Biochemist: Which surface of the target does this antibody Fv cover? The target is the TRAM domain of RimO, the ribosomal protein uS12 methylthiotransferase of Cutibacterium acnes.

Target sequence: EDRIGTRGRVMVEEIDEAVIGRAEHQGPEVDGCVTLVDAAAVSVGDIVDVEFVGSDGVDLVARPAN

Starting antibody: VH: QVQLVQSGAEVKKPGASVKVSCKASGYTFLLYHMEWVRQAPRQGLEWMGEILPLLGEIRLNQKFKDRVTMTRDTSTSTVYMELSSLRSEDTAVYYCARLAGGGMFDYWGQGTLVTVSS VL: DIVMTQTPLSLSVTPGQPASISCRSSQSLVDSDGYTYLYWYLHKPGQPPQLLIYEVSNRYSGVPDRFSGSGSGTDFTLKISRVEAEDVGVYYCMQNLELPVTFGGGTKVEIK

Folding the sequences together gives this model.
């Protein structure tokens, strides 16, 4: 939650109906996953530069910074 | 196949409001920002704002912030843009477009002509 | 607001000849991570705008390779190596580095 409006990197871990990743840099003590919105042409294992734009429960929501 | 289908043309009087819908299909609706762009006759493209359906959060062009609101209905995969206190200069074709990647508008609706005349 | 200036306002091109469109931004479109937020769209008569080029030089899926983008910082160019009848319309550059998103004034391309 304190990361909203900040930049970071997310490694894509899972692609199903949603693109799910984990922040490269550790967040608060207990982190959920990161949901990547606006995704285009990503694969599992990709590291994506992002901006954190919100949260959904314990999970963060991020968009590609490109 | 991604598809954005907008509501039909509208004719309004000055001072009224208009609400344009954009129904999305062919992708995960919640996970992509939806953009609104308009084009007045013989003018260029003008960005109005965006909404992220997952969170319901909006960001608006300050030019419109007192007159525009955006909402979504997740059960119908539909975004709405409402423009109030209409003036003749609001006559335009209004487009919805999907944001993807870092900032590209990759799919566009067919456009909705809104005519404001006294 | 970032102002996007396109030249020329219009082009009349003989089929098969090249066309070049300039877009200049009032400030650099490069972000702190090195990405450049410059996009090109074509607005054909009777159709919604369509994405041609993203991030300066990348062709969007399905866009013919006769379209190419280049440039850096504040100066950008869209080139069409051989203009075809289907390329008629108004071309717009767009920046999405800062809100509000802004477009160039457009360049009308027509066949003579």
């Amino acid at each position: 939650e304190d990361r909203i409006g900040t930049r970071g990197r997310v490694m894509v871990e899972e692609i199903d109906e949603a693109v799910i990743g984990r922040a490269e840099h550790q967040g608060p003590e207990v982190d959920g996953c990161v949901t990547l919105v606006d995704a285009a042409a990503v694969s599992v294992g990709d590291i994506v530069d992002v901006e954190f734009v919100g949260s959904d429960g314990v999970d963060l929501v991020a968009r590609p910074a490109n | 196949q991604v598809q954005l289908v907008q509501s039909g043309a509208e004719v309004k009087k000055p001072g009224a409001s208009v609400k344009v819908s954009c129904k999305a299909s062919g992708y995960t609706f919640l996970l992509y920002h939806m953009e609104w762009v308009r084009q007045a006759p013989r003018q260029g493209l003008e960005w109005m704002g965006e909404i992220l359906p997952l969170l319901g959060e909006i960001r608006l062009n300050q030019k419109f912030k007192d007159r525009v609101t955006m909402t979504r209905d997740t059960s119908t995969s539909t975004v709405y843009m409402e423009l109030s206190s209409l003036r003749s200069e609001d006559t335009a074709v209004y487009y919805c477009a999907r944001l993807a990647g870092g900032g590209m508008f990759d799919y566009w609706g067919q456009g909705t002509l809104v005519t404001v005349s006294s | 607001d970032i102002v996007m200036t396109q030249t020329p306002l219009s082009l009349s091109v003989t089929p098969g000849q090249p066309a070049s469109i300039s877009c200049r931004s009032s400030q650099s479109l490069v972000d702190s991570d090195g990405y450049t937020y410059l996009y090109w769209y074509l607005h054909k008569p009777g159709q919604p705008p369509q994405l041609l080029i993203y991030e300066v030089s990348n062709r969007y899926s399905g866009v013919p390779d006769r379209f190419s983008g280049s440039g850096s910082g504040t100066d950008f160019t869209l080139k069409i190596s051989r203009v075809e009848a289907e390329d008629v319309g108004v071309y717009y550059c767009m920046q999405n580095l800062e809100l509000p998103v802004t477009f160039g004034g457009g360049t009308k391309v027509e066949i003579k």

Structural biologist: The heavy chain covers the target loop around Asp38 and the strand carrying Val61 and Arg63. The light chain meets target Arg7, Asp49, Ala65 and Asn66. Numbering runs sequentially along each chain. Every structure and binding outcome here is computed rather than measured.

Biochemist: Each round starts from the best design so far, the parent. Should I expect heavy-chain H33F to leave binding intact, or change it?

Structural biologist: The prediction is a change for the worse. Heavy-chain His33 hydrogen-bonds to target Asp38 and rests against Arg63. Phenylalanine cannot make that side-chain bond, which may matter here, but the variant has no reliable placement on the target.

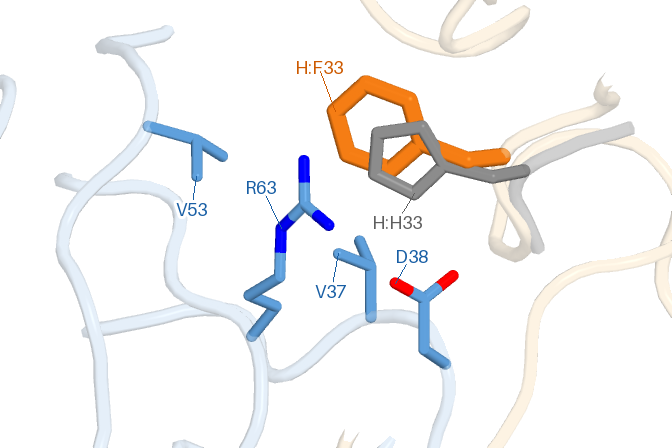
Heavy-chain H33F, with the old side chain gray, the new one orange, and target Val37, Asp38, Val53 and Arg63 blue. These views use one predicted model apiece and draw its polar contacts as dashes; the text goes by what most predictions agree on, which may be fewer bonds.

Biochemist: Does heavy-chain T28K compromise binding relative to the parent?

Structural biologist: No, it is predicted to match it. A hydrogen bond to the backbone of target Glu17 gives way to a salt bridge with its side chain, plausibly an even trade. The parent stays.

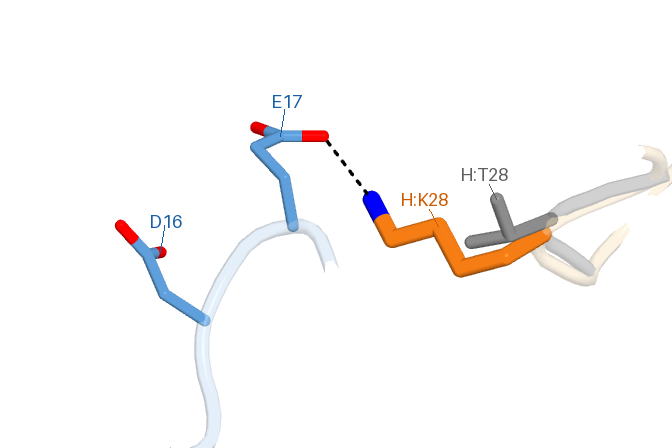
Heavy-chain T28K beside target Asp16 and Glu17.

Biochemist: How does heavy-chain A100S fare against the target?

Structural biologist: About equally in the model, so it isn't kept. Both side chains only graze the target's Asp38 loop. Elsewhere, heavy-chain Glu50 switches its salt bridge from target Arg63 to Arg3, with no evident net benefit.

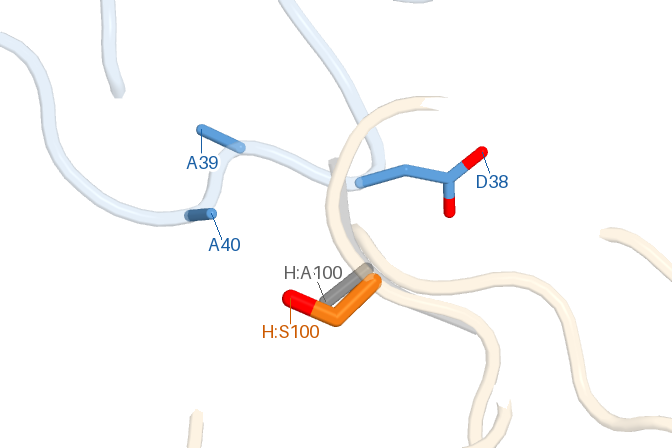
Heavy-chain A100S beside target Asp38, Ala39 and Ala40.

Biochemist: Does heavy-chain L54F reduce how well the antibody holds on?

Structural biologist: Yes, the predicted hold is greatly reduced. Heavy-chain Leu54 makes a nonpolar contact with target Val61. A rigid ring may fit there less well, though the resulting complex is too uncertain to show why.

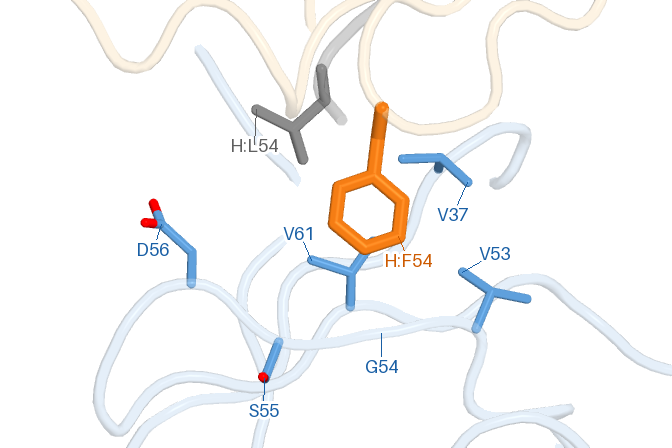
Heavy-chain L54F near target Val37, Asp56 and Val61.

Biochemist: Should I expect heavy-chain L52I/R59Q with light-chain Y35R to change binding?

Structural biologist: Expect a change for the worse, with no clear binding arrangement. In the parent, heavy-chain Leu52 touches target Val37, and light-chain Tyr35 hydrogen-bonds to target Asp49 and Asn66. Disturbing those may outweigh any relief of repulsion between heavy-chain Arg59 and target Arg63, but the three effects can't be separated.

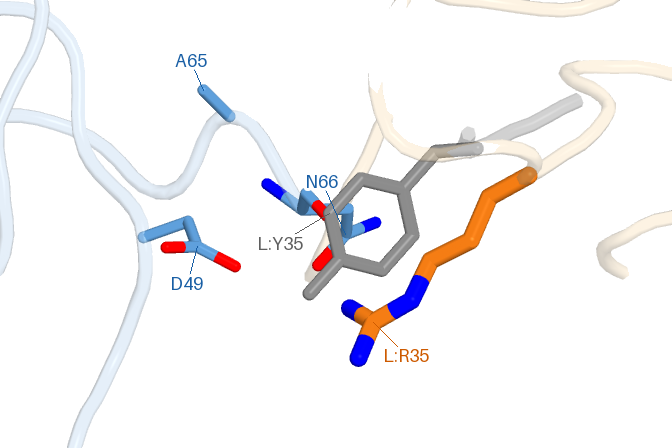
Light-chain Y35R beside target Asp49, Ala65 and Asn66.

Biochemist: Does light-chain E55S compromise binding?

Structural biologist: Yes, according to the prediction. Light-chain Glu55 lies against target Asn66 and hydrogen-bonds to it. Serine is probably too short to do the same, although the variant's contacts are unresolved.

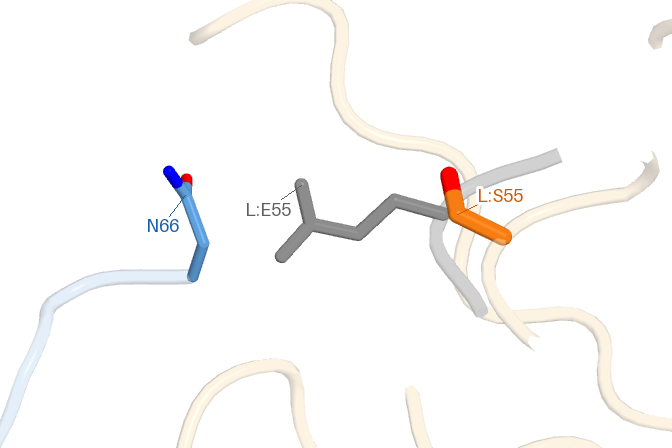
Light-chain E55S beside target Asn66.

Biochemist: How does heavy-chain L55N compare with the parent?

Structural biologist: It is predicted to fare worse. The leucine covers target Gly54 and Val61, a nonpolar patch where an amide would probably be poorly repaid for shedding water. The model can't place this variant with confidence.

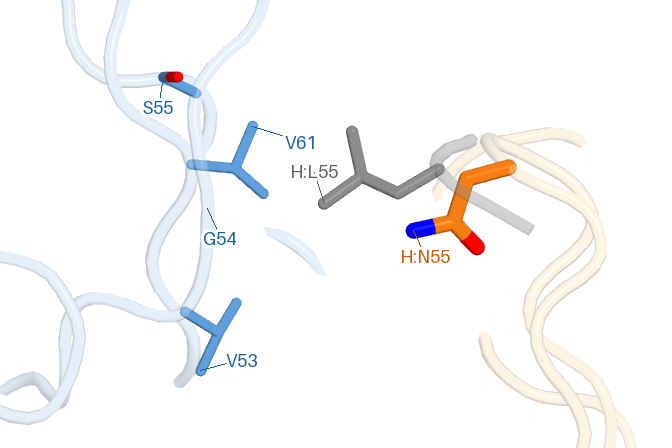
Heavy-chain L55N near target Val53, Gly54, Ser55 and Val61.

Biochemist: Does light-chain D31E loosen the hold?

Structural biologist: No, the modelled hold is essentially unaffected. Either acid forms a salt bridge with target Arg7, suggesting that charge matters more than length. The starting design remains the parent.

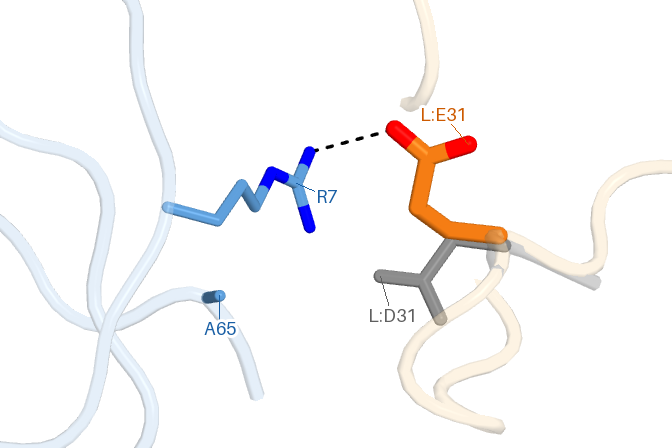
Light-chain D31E beside target Arg7 and Ala65.

Biochemist: Should heavy-chain H33F/A100S with light-chain Y37D leave binding intact, or change it?

Structural biologist: Predicted binding changes for the better, and this becomes the parent. Heavy-chain Phe33 loses histidine's side-chain bond to target Asp38 but keeps the backbone bond and adds contact with target Val37 and Val53. Heavy-chain Ser100 stays peripheral, while light-chain Asp37 gives up tyrosine's hydrogen bond to target Ala65. Alone, H33F ranks worse and A100S is neutral, so the gain may come from Y37D or from the combination.

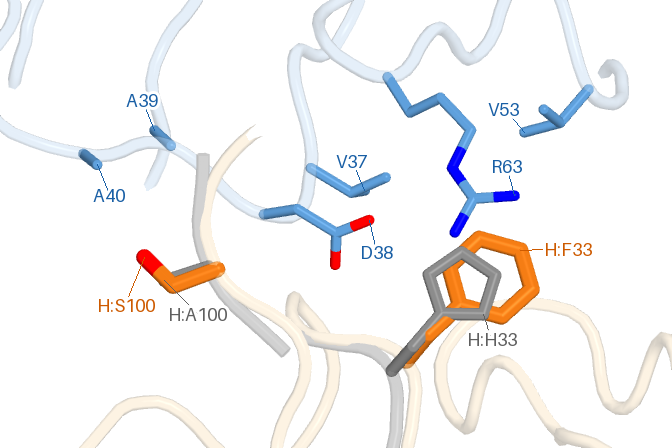
Heavy-chain H33F/A100S near target Val37, Asp38, Val53 and Arg63.

Biochemist: Does heavy-chain L31M/G101K with light-chain D37L/Y39S compromise binding?

Structural biologist: Yes, severely in the prediction, and no trustworthy complex emerges. In the parent, heavy-chain Leu31 and Gly101 both bond to target Asp38, backbone to backbone, while the two light-chain positions make little or no contact. Replacing glycine might disturb that pairing, but no single mutation can be blamed.

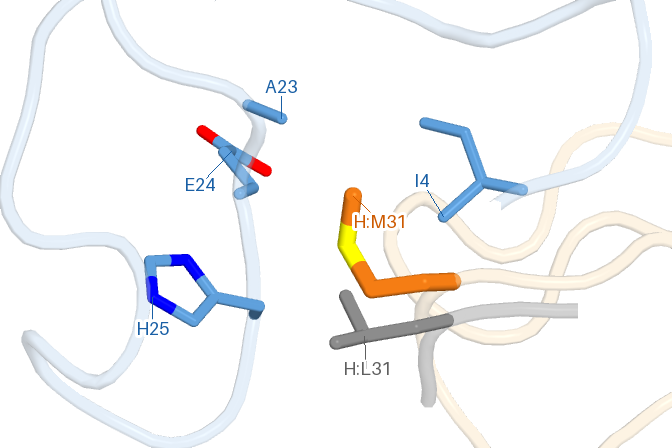
Heavy-chain L31M, with the old binder laid onto the new pose, near target Ile4, Ala23, Glu24 and His25.

Biochemist: How does heavy-chain Y32S/L55F/G101F fare?

Structural biologist: Far worse in the model, with its position on the target uncertain. It removes the tyrosine that hydrogen-bonds to the backbone of target Ala39, enlarges the leucine over target Gly54 and Val61, and puts a ring on the glycine paired with target Asp38. Lost contact and crowding could both contribute.

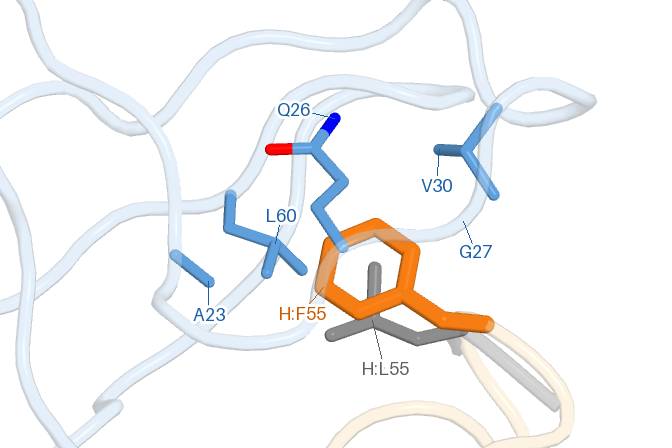
Heavy-chain L55F, with the old binder laid onto the new pose, near target Ala23, Gln26, Val30 and Leu60.

Biochemist: Does heavy-chain E57L/G102N/G103L with light-chain V30L reduce the hold?

Structural biologist: Yes, the computed hold is reduced despite new contacts. Heavy-chain Leu57 reaches target Val53, and heavy-chain Asn102 and Leu103 settle around target Asn66. Light-chain Leu30 stays out of contact, while light-chain Tyr35 loses target Asp49. Filling in the glycines may shift neighboring loops, though this round doesn't isolate that.

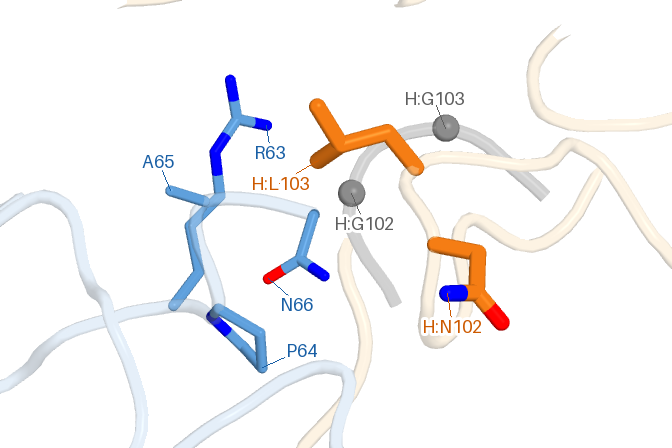
Heavy-chain G102N/G103L beside target Arg63, Pro64, Ala65 and Asn66.

Biochemist: Should I expect heavy-chain T28K/L31M/L99I with light-chain D31E to alter binding?

Structural biologist: Yes, the predicted change is a large improvement, and all four carry forward. Heavy-chain Lys28 leans on target Glu17, and heavy-chain Met31 preserves leucine's contacts with target Ala18 and Asp38. Heavy-chain Ile99 eases away from target Asp38, while heavy-chain Glu35 gains a salt bridge to target Arg63. Light-chain Glu31 keeps its bridge to target Arg7 and reaches Asn66. T28K and D31E are each neutral in the starting design, so the credit belongs to the set.

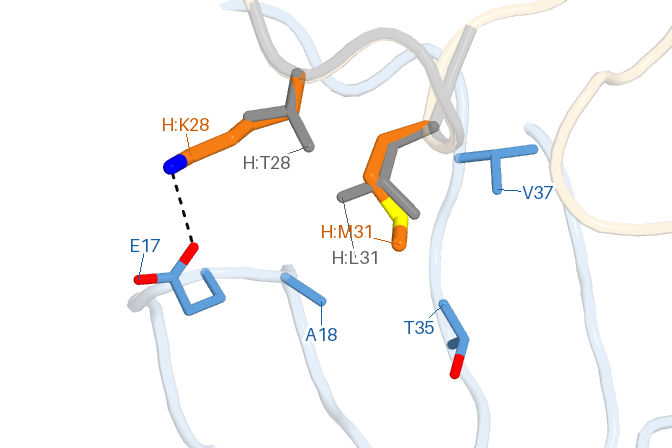
Heavy-chain T28K/L31M near target Glu17, Ala18, Thr35 and Val37.

Biochemist: Does the heavy-chain reversion F33H compromise binding?

Structural biologist: No, it is expected to match the parent, which keeps phenylalanine. Histidine regains the side-chain bond to target Asp38 but gives up target Val37 and Val53. Since histidine is preferred in the starting design, the choice seems to depend on the other mutations present.

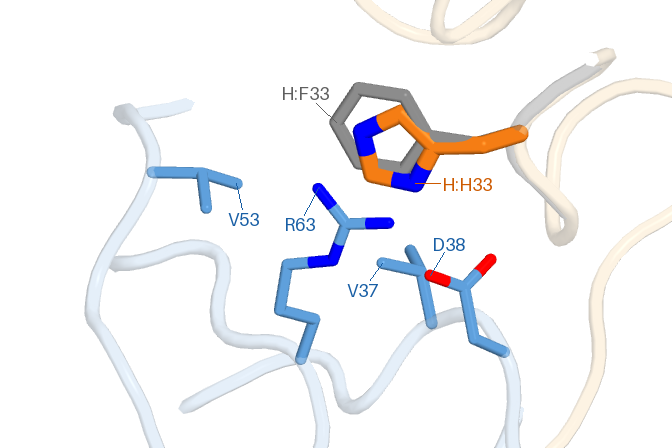
Heavy-chain F33H near target Val37, Asp38, Val53 and Arg63.

Biochemist: How does light-chain D33Y fare?

Structural biologist: Slightly better by prediction, making it the parent. The aspartate sits near target Asp49, a like charge. Tyrosine removes that pairing, lies against target Arg7, Asp49 and Ala65, and hydrogen-bonds to the target backbone at Gly8 and Val50. Light-chain Tyr35 also regains its bond to target Asp49. Less repulsion and a closer fit may both help.

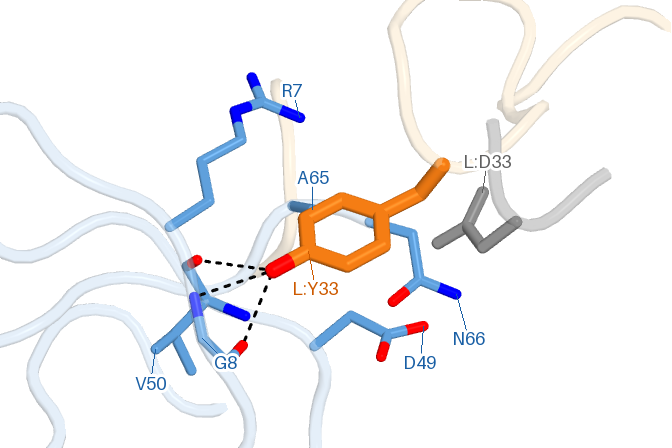
Light-chain D33Y among target Arg7, Gly8, Asp49, Val50 and Ala65.

Biochemist: Does heavy-chain E57I weaken the hold?

Structural biologist: No, the predicted hold is about the same, and the parent stays. Glutamate has no consistent contact, and isoleucine only brushes target Val53 and Gly54. Heavy-chain Leu54 and Leu55 lose touch with target Val61, perhaps offsetting any gain.

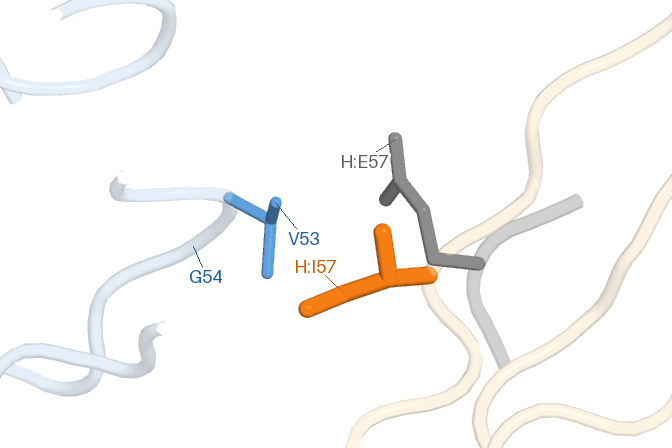
Heavy-chain E57I beside target Val53 and Gly54.

Biochemist: Should heavy-chain L54F/G101M with light-chain Y33E leave binding intact, or change it?

Structural biologist: Modelled binding changes greatly for the worse. Heavy-chain Phe54 adds contact with target Thr35 and Asp56, and heavy-chain Met101 keeps its backbone bond while reaching target Ala39, Ala40, Val42 and Pro64. But heavy-chain Tyr32 loses its bond to target Ala39, and light-chain Glu33 forfeits tyrosine's bonds and returns a negative charge beside target Asp49. L54F alone is very unfavorable in the starting design, so it is one suspect.

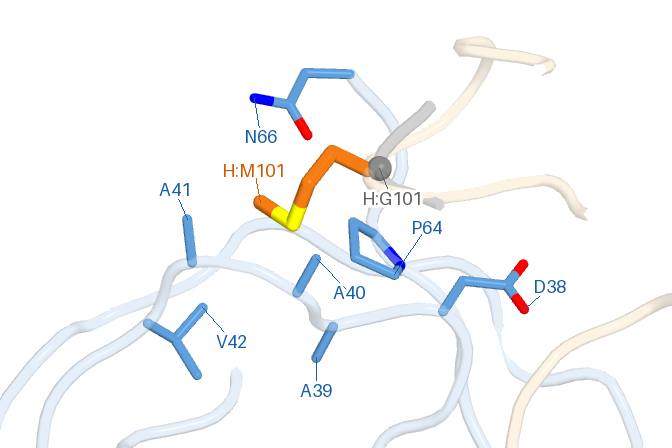
Heavy-chain G101M near target Asp38, Ala39, Ala40, Val42 and Pro64.

Biochemist: Does light-chain L99H compromise binding?

Structural biologist: No, it's a slight predicted improvement, and it is kept. Neither side chain makes lasting contact with the target, so the contacts don't explain it.

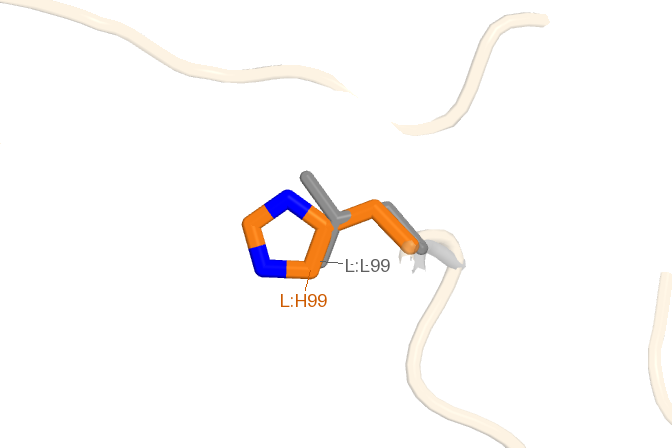
Light-chain L99H, with no target residue close enough to draw.

Biochemist: How does heavy-chain I99H compare with the parent?

Structural biologist: It fares about equally in the prediction and isn't kept. Isoleucine only skims target Asp38 and Arg63, whereas histidine rests on both and hydrogen-bonds to the aspartate. However, heavy-chain Glu35 loses its bridge to target Arg63 and heavy-chain Tyr32 its bond to target Ala39, which may cancel the benefit.

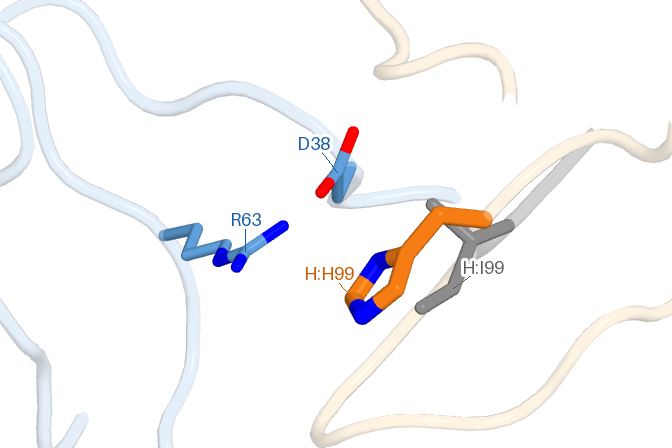
Heavy-chain I99H beside target Asp38 and Arg63.

Biochemist: Which design is best overall?

Structural biologist: The one carrying heavy-chain T28K/L31M/H33F/L99I/A100S and light-chain D31E/D33Y/Y37D/L99H. It is predicted to bind far better than the start, with a confidently modelled interface.

Its sequence: VH: QVQLVQSGAEVKKPGASVKVSCKASGYKFLMYFMEWVRQAPRQGLEWMGEILPLLGEIRLNQKFKDRVTMTRDTSTSTVYMELSSLRSEDTAVYYCARISGGGMFDYWGQGTLVTVSS VL: DIVMTQTPLSLSVTPGQPASISCRSSQSLVESYGYTDLYWYLHKPGQPPQLLIYEVSNRYSGVPDRFSGSGSGTDFTLKISRVEAEDVGVYYCMQNLEHPVTFGGGTKVEIK

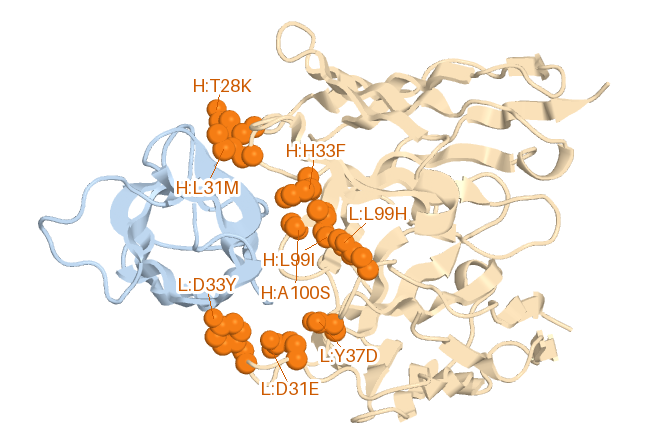
The whole final complex, with the target pale blue, the binder pale orange, and side chains that differ from the start as orange spheres.

Biochemist: So what does this target want from a binder?

Structural biologist: The predictions favor backbone hydrogen bonds to target Asp38 from heavy-chain positions 31, 33 and 101, with glycine at 101, tyrosine at 32, and phenylalanine or histidine at 33 depending on context. They favor heavy-chain leucines at 52, 54 and 55 over target Val37 and Val61, and the best design sets heavy-chain Glu35 and Glu50 against target Arg63. On the light chain, they favor an acid at 31 for target Arg7, tyrosines at 33 and 35 around target Asp49, and glutamate at 55 for target Asn66.

They disfavor phenylalanine at heavy-chain 54, asparagine at heavy-chain 55, serine at light-chain 55, and an acid facing target Asp49. Every variant that enlarges any of the heavy-chain glycines at 101 to 103 also ranks lower, though always alongside other mutations, and sometimes despite touching the target in new places.